Side-chain substitutions in a nanobody designed against a TFIIEalpha/SarR/Rpc3 HTH domain-containing protein

The site on this TFIIEalpha/SarR/Rpc3 HTH domain-containing protein posed a problem of mixed chemistry. Nonpolar side chains on its strands and loops lay among lysines, glutamates and a histidine, so a binder had to cover greasy surface while accommodating charges of both signs. All structures described here, and every gain, loss or lack of change, were estimated by computation and not measured.

Target sequence, possibly one domain of the protein: MNTYNEKEIIHYPNLRTMLMVEKILRDADKMIDREELKRRLPTKVMHQTLNLILKYLEEKGMIIDSHKGILWIYNPSPKLKKAIENAREI

Starting nanobody (VHH): QVQLVESGGGLVQAGDSLRLSCAASGRTDSLWYMGWFRQAPGKERERVASIELDDGSTDYADSVKGRFTISRDNAKRTLYLQMNTLKPEDTAVYYCAAVDDDQNPYWGQGTQVTVSS

Predicted complex (target, then binder):
């Protein structure tokens, strides 16, 4: 089953849009649904484009996309996370 | 608090099978999601398979569909990953994860799977 090759014209998500979706989900503090995600985006994003971004983030283990909503699950190593926090507190 | 402990990893040859286990302990009644993730050296973590505990819905990464099966044993609070027809590209540290009703994620420490050709 083709997931990306079935359309003659597929808008590849640009990096800015992917980063905006990622940031919104990372900063949400809680599970949000697709309607809330769309409301938080600064520009309209086509439904198909948003689905591609969410599938990518889910495949990379950055989010859970469930019937209850979309949840960011962070994945930094404990060492890297602590180093970043220490550097920023000064 | 939920603790997750993976086991069952090892060194196997291409075409072999392995079964991973994830024992969950603590406040496991609040869990609604469990899943298997993997991370190969130098790569980002990726989702392998997941199960929503409310209705038993499962989902799989395209790369493992038809080869891997996620399941659970409610009586023992154990999540399983049956991995058949293993390939060298399945080599990774495999992690168990869970999410509770307060949306807190929990991660195990991982178990190494190495598939040689």
């Amino acid at each position: 089953m083709n997931t990306y090759n079935e359309k003659e014209i597929i808008h590849y998500p640009n990096l800015r849009t992917m980063l905006m979706v990622e940031k919104i989900l990372r900063d949400a503090d809680k599970m949000i649904d697709r309607e809330e995600l769309k409301r938080r985006l600064p520009t309209k994003v086509m439904h198909q484009t948003l689905n591609l971004i969410l599938k990518y983030l889910e495949e990379k283990g950055m989010i859970i996309d469930s019937h209850k909503g979309i949840l960011w699950i962070y994945n930094p190593s404990p060492k890297l996370k602590k180093a970043i926090e220490n550097a920023r507190e000064i | 608090q939920v603790q997750l402990v993976e086991s069952g990893g090892g060194l196997v040859q291409a075409g072999d099978s392995l079964r991973l286990s994830c024992a969950a302990s603590g406040r496991t009644d609040s869990l609604w999601y469990m899943g298997w993730f993997r991370q190969a050296p130098g790569k980002e973590r990726e989702r392998v398979a997941s199960i929503e505990l409310d209705d038993g819905s499962t989902d799989y990464a395209d790369s493992v569909k038809g080869r891997f099966t996620i399941s659970r044993d409610n009586a023992k609070r154990t999540l399983y990953l049956q991995m058949n027809t293993l390939k060298p590209e399945d080599t990774a540290v495999y992690y168990c994860a869970a999410v509770d009703d307060d949306q807190n994620p929990y991660w195990g420490q991982g178990t190494q799977v190495t598939v040689s050709s």

Residues were numbered sequentially along each chain, without an antibody numbering scheme. A script chose the substitutions, and each was made in, and compared with, the best design so far.

The first round tested E52I in CDR2, where the glutamate only grazed target S66 and H67. The ranking was essentially unchanged, and E52 was retained. The isoleucine brushed H67 alone. Elsewhere, binder R45 and W107 gained contacts with target N75, while binder Q103 lost a hydrogen bond to the target M31 backbone. Position 52 appeared to contribute little in this pose.

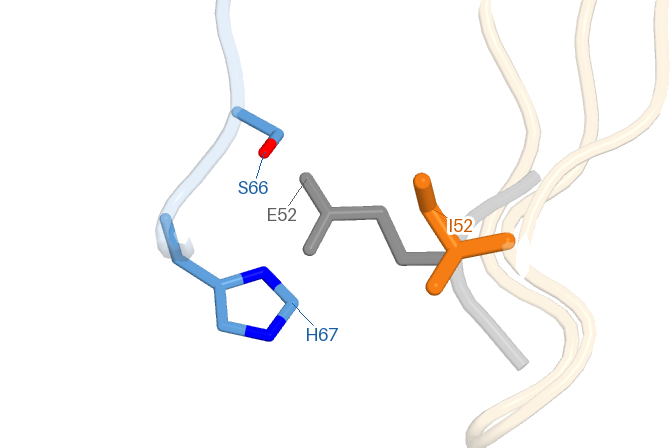
E52I beside target S66 and H67, with the old side chain in gray, the new one in orange and target residues in blue. Only one of the repeated predictions is pictured each time, with dashes for its possible hydrogen bonds; the text follows the consensus of the predictions, so the two can differ.

Round 2 made Y33N in CDR1, replacing a tyrosine that rested against target I64. The variant ranked worse, and the asparagine could not be placed reliably. A small polar amide was probably a poor cover for the isoleucine.

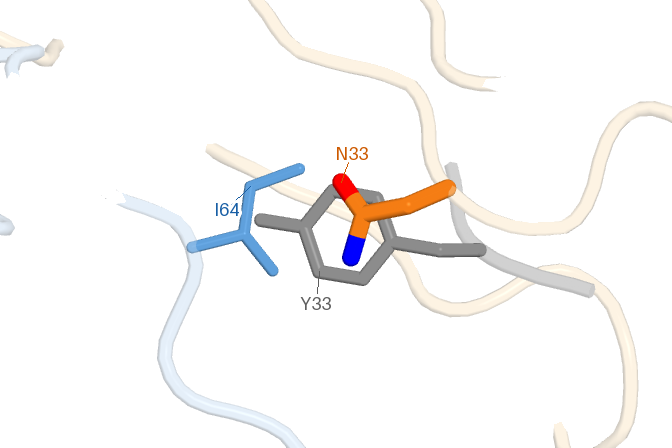
Y33N shown with target I64.

In round 3, D55E lengthened a CDR2 aspartate that only just reached target H67. Predicted binding was stronger, and the substitution was carried forward. The glutamate lay against H67 and hydrogen-bonded to it, and binder P105 came into contact with target I73. The extra methylene presumably brought the carboxylate within reach of the imidazole ring.

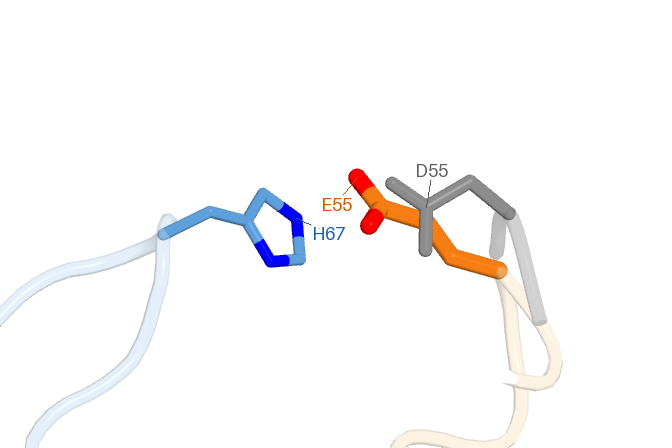
D55E shown with target H67.

Round 4 introduced Q103L in CDR3. The glutamine had touched target M31 and L71 and formed a hydrogen bond with the M31 backbone. The substitution was predicted to be deleterious. Leucine packed against target K30, M31 and L71, but it had no polar group for the hydrogen bond, and the nonpolar contact apparently did not compensate.

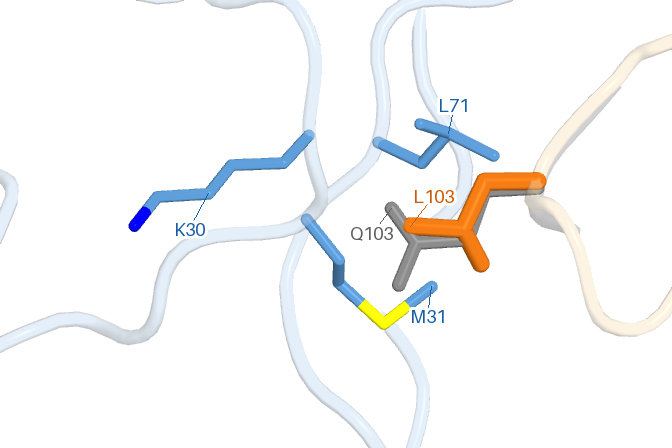
Q103L shown with target K30, M31 and L71.

W32L, in round 5, replaced the CDR1 tryptophan that lay across target M31, S66 and K68. This design ranked far worse. No dependable pose emerged for the leucine, which likely could not span the surface covered by the broad indole ring.

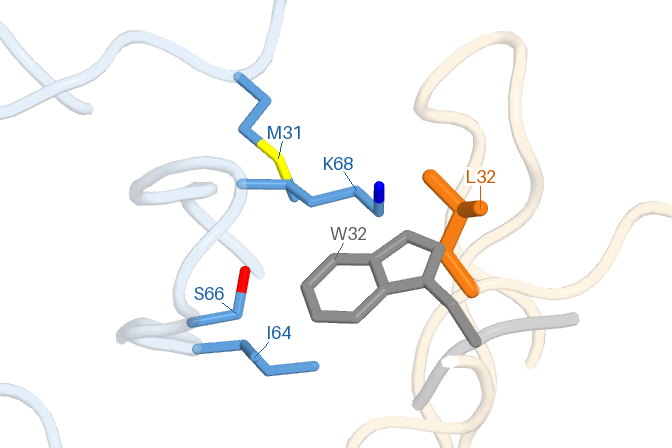
W32L shown with target M31, I64, S66 and K68.

Round 6 exchanged the tyrosine over target I64 for arginine (Y33R). Predicted binding was much weaker. The arginine's placement was uncertain, although a flexible, charged side chain would be expected to suit a nonpolar partner poorly.

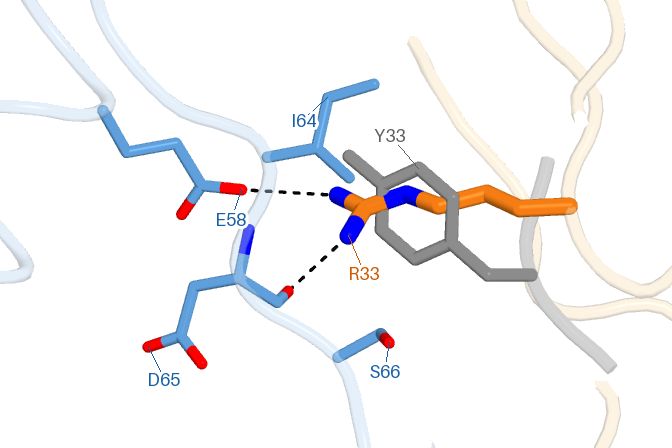
Y33R shown with target E58, I64, D65 and S66.

Y33I, in round 7, put a branched hydrocarbon in place of the same ring on target I64. It was predicted to be strongly deleterious. The model gave no trustworthy position for the isoleucine, and the result suggested that nonpolar character alone was insufficient here.

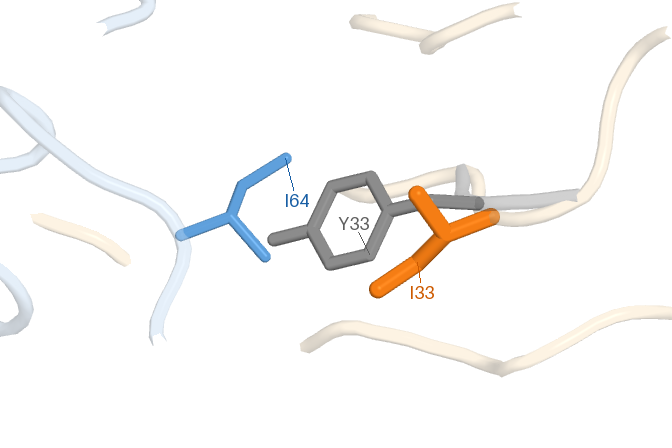
Y33I, with the variant laid onto the earlier design's pose, shown with target I64.

In round 8, Y33M replaced the tyrosine's contact with target I64 with a longer, flexible nonpolar chain. The variant ranked far worse, and its pose was also unresolved. With polar, charged and aliphatic replacements all disfavored, the size and flat shape of the ring seemed the likeliest requirement. Y33 stayed in place.

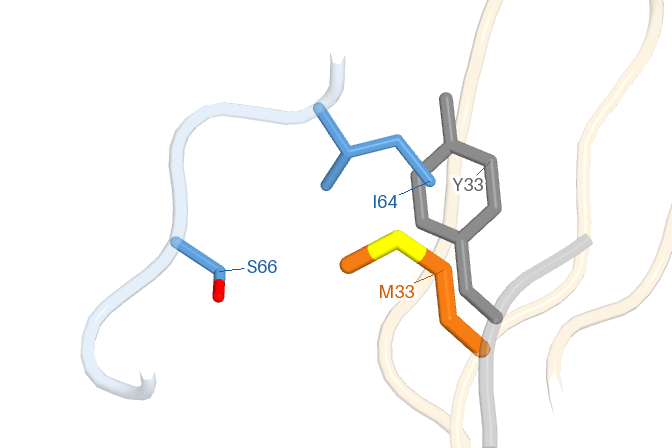
Y33M shown with target I64 and S66.

Round 9 tested Q103G, removing the side chain that contacted target M31 and L71 and bonded to the M31 backbone. Predicted binding weakened. Glycine made only a glancing contact with L71, so the loss of both packing and the hydrogen bond was a plausible cause, as was added loop flexibility.

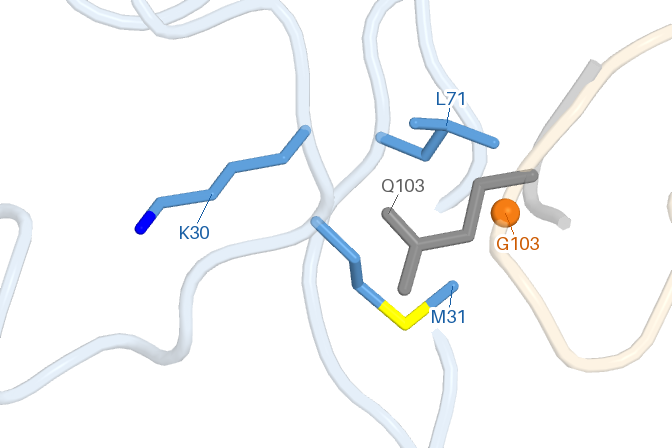
Q103G shown with target K30, M31 and L71.

E52Q followed in round 10. In the best design so far, which carried D55E, binder E52 formed a hydrogen bond with target H67. The substitution was predicted to be neutral and was not kept. Glutamine preserved the bond, which implied that the negative charge was dispensable.

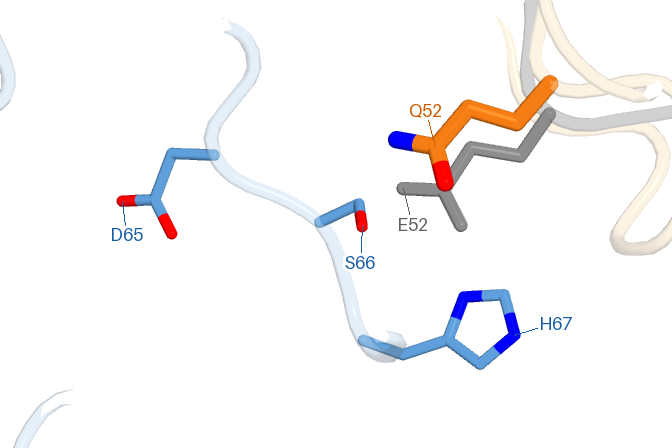
E52Q shown with target D65, S66 and H67.

Round 11 shortened the same H67-bonded glutamate to serine (E52S). Again the ranking hardly moved, and E52 remained. The serine only skimmed target H67. Together with the isoleucine and glutamine variants, this suggested that even the hydrogen bond from position 52 was worth little.

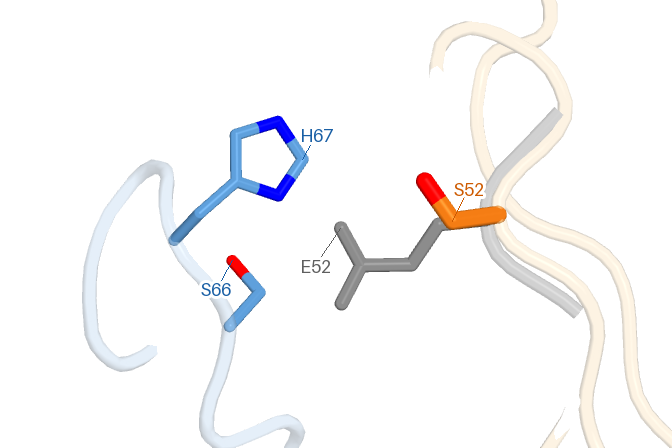
E52S shown with target S66 and H67.

In round 12, Q103V replaced the glutamine that packed against target M31 and L71 and bonded to the M31 backbone. The design ranked worse. Valine kept the packing without the bond. Binder P105 also left target I73, and binder D62 moved near the like-charged target E59. All three replacements of Q103 lacked its amide, pointing to a role for the hydrogen bond, although that bond had disappeared in the first round without a net penalty.

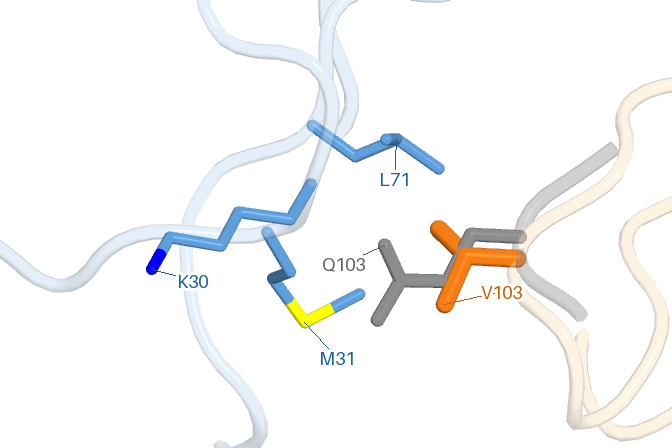
Q103V shown with target K30, M31 and L71.

Round 13 made D59T in CDR2, where the aspartate sat close to another negative charge, target E58. Predicted binding was about the same, so D59 was retained. The threonine formed no persistent contact with the target. Removing the apparent repulsion was evidently not enough to alter the ranking.

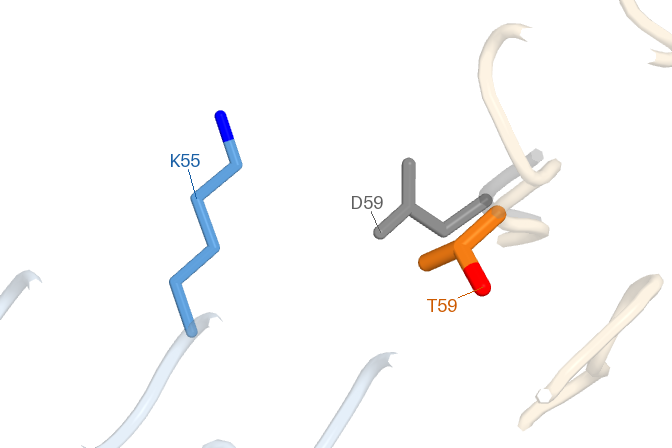
D59T shown with target K55.

P105L, in round 14, changed the CDR3 proline that touched target I73. It was predicted to be beneficial and joined D55E in the best design so far. Leucine also packed against I73, perhaps more fully, but the interface shifted elsewhere too. Binder R47 gained a salt bridge with target E58, and binder E52 gained contact with target S66 and a hydrogen bond to the H67 backbone. Binder Q103 lost touch with target L71, and binder W107 with I73. The benefit may therefore have come partly from a reseating of the nanobody.

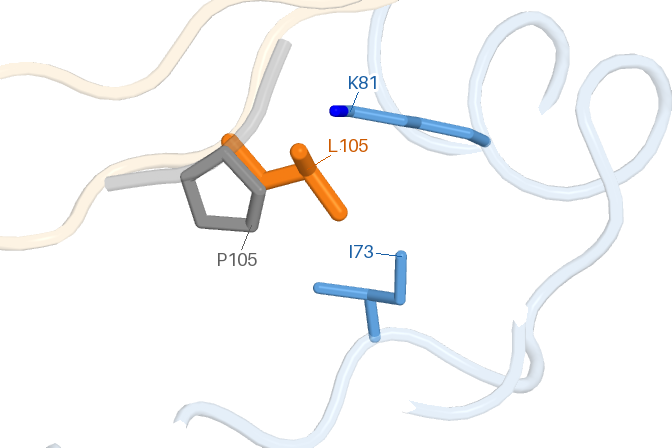
P105L shown with target I73 and K81.

Round 15 introduced D54W at a CDR2 aspartate that formed a salt bridge with target K68. The variant ranked far worse. Tryptophan leaned against K68 but could not pair with its charge, and neighboring binder E55 no longer packed against target H67. A new hydrogen bond from binder R45 to the target G61 backbone did not make up the difference. Lost charge pairing, added bulk or both could have been responsible.

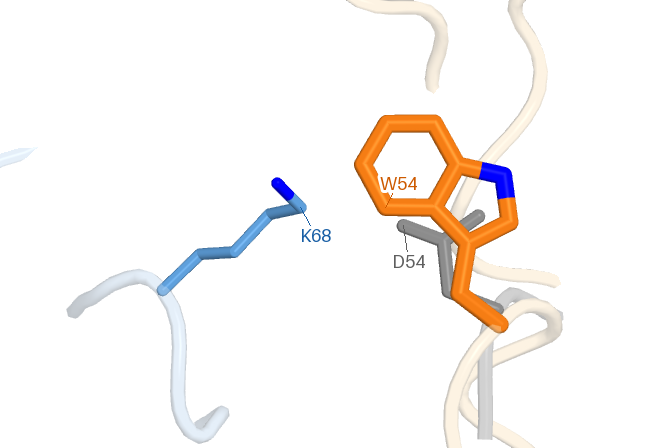
D54W shown with target K68.

In round 16, D59K reversed the charge of the binder aspartate lying near target E58. The design ranked better, and the substitution was carried forward. The lysine lay along E58, formed a salt bridge with it and hydrogen-bonded to the target D65 backbone. Since threonine had been neutral, the gain probably came from these new interactions more than from relief of repulsion.

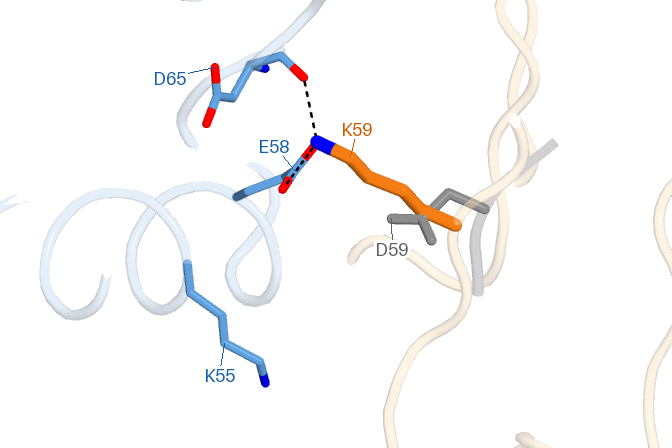
D59K shown with target K55, E58 and D65.

Round 17 tested L105I, exchanging the leucine on target I73 for its isomer. The predicted effect was negligible, and leucine was kept. Isoleucine made the same contact, suggesting that the branching of an aliphatic side chain of this size mattered little.

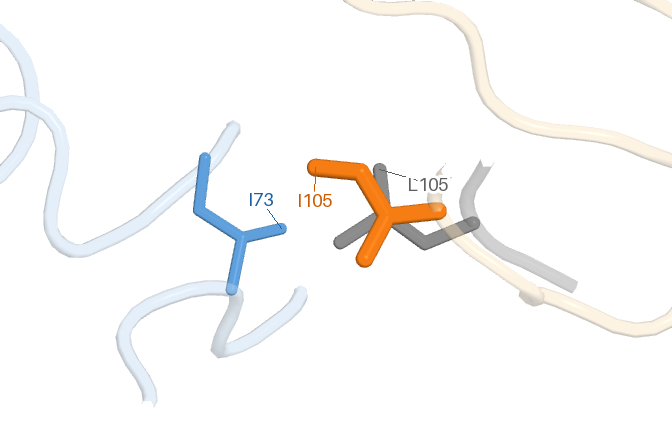
L105I shown with target I73.

V99Y, in round 18, enlarged a CDR3 valine that rested on target L71. Predicted binding was weaker. The tyrosine reached both M31 and L71, and binder D101 gained a salt bridge with target K68, but binder Q103 lost its contacts with target K30 and M31, including the backbone hydrogen bond. The ring probably displaced the glutamine, in keeping with the cost of replacing Q103 directly.

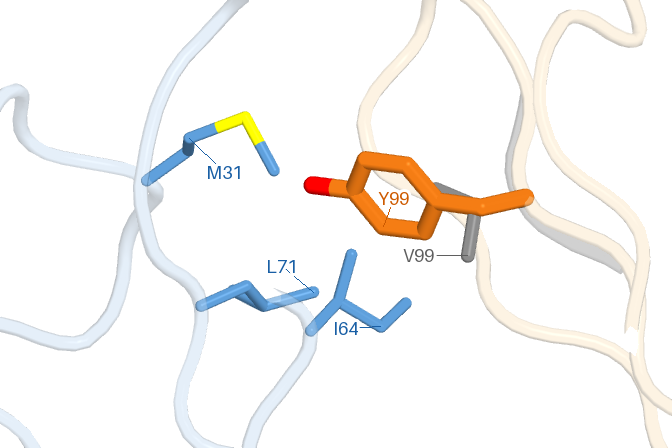
V99Y shown with target M31, I64 and L71.

The best design overall carried D55E, P105L and D59K. It ranked far better than the starting nanobody, and its interface was predicted with moderate confidence.

Final sequence: QVQLVESGGGLVQAGDSLRLSCAASGRTDSLWYMGWFRQAPGKERERVASIELDEGSTKYADSVKGRFTISRDNAKRTLYLQMNTLKPEDTAVYYCAAVDDDQNLYWGQGTQVTVSS

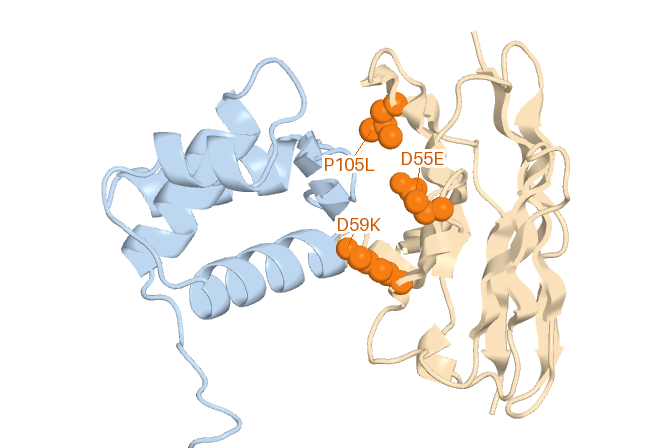
The whole final complex, with the target in pale blue, the binder in pale orange and the side chains that differ from the start as orange spheres.

Taken together, the predictions favored a binder that covered the target's nonpolar residues with side chains of suitable shape. In CDR1, this meant W32 across target M31, S66 and K68, and Y33 on target I64. These were the positions least tolerant of change, although no other aromatic residues were tried. In CDR3, it meant a compact V99 on target L71, leucine or isoleucine at 105 against target I73, and Q103 bonding to the target M31 backbone. Framework F37 on target G61 and I73, and R47 at target E58 and E59, also contributed contacts but were not varied.

Around those contacts, the predictions favored polar side chains long enough to reach a complementary partner: glutamate at binder 55 for target H67, and lysine at binder 59 for target E58. Aspartate was preferred to tryptophan at binder 54, although its salt bridge with target K68 was not evident in the final model, and binder 52 tolerated every replacement tried. The changes to avoid were removing either CDR1 ring, giving up the amide at 103, and placing a bulky aromatic at 54 or 99.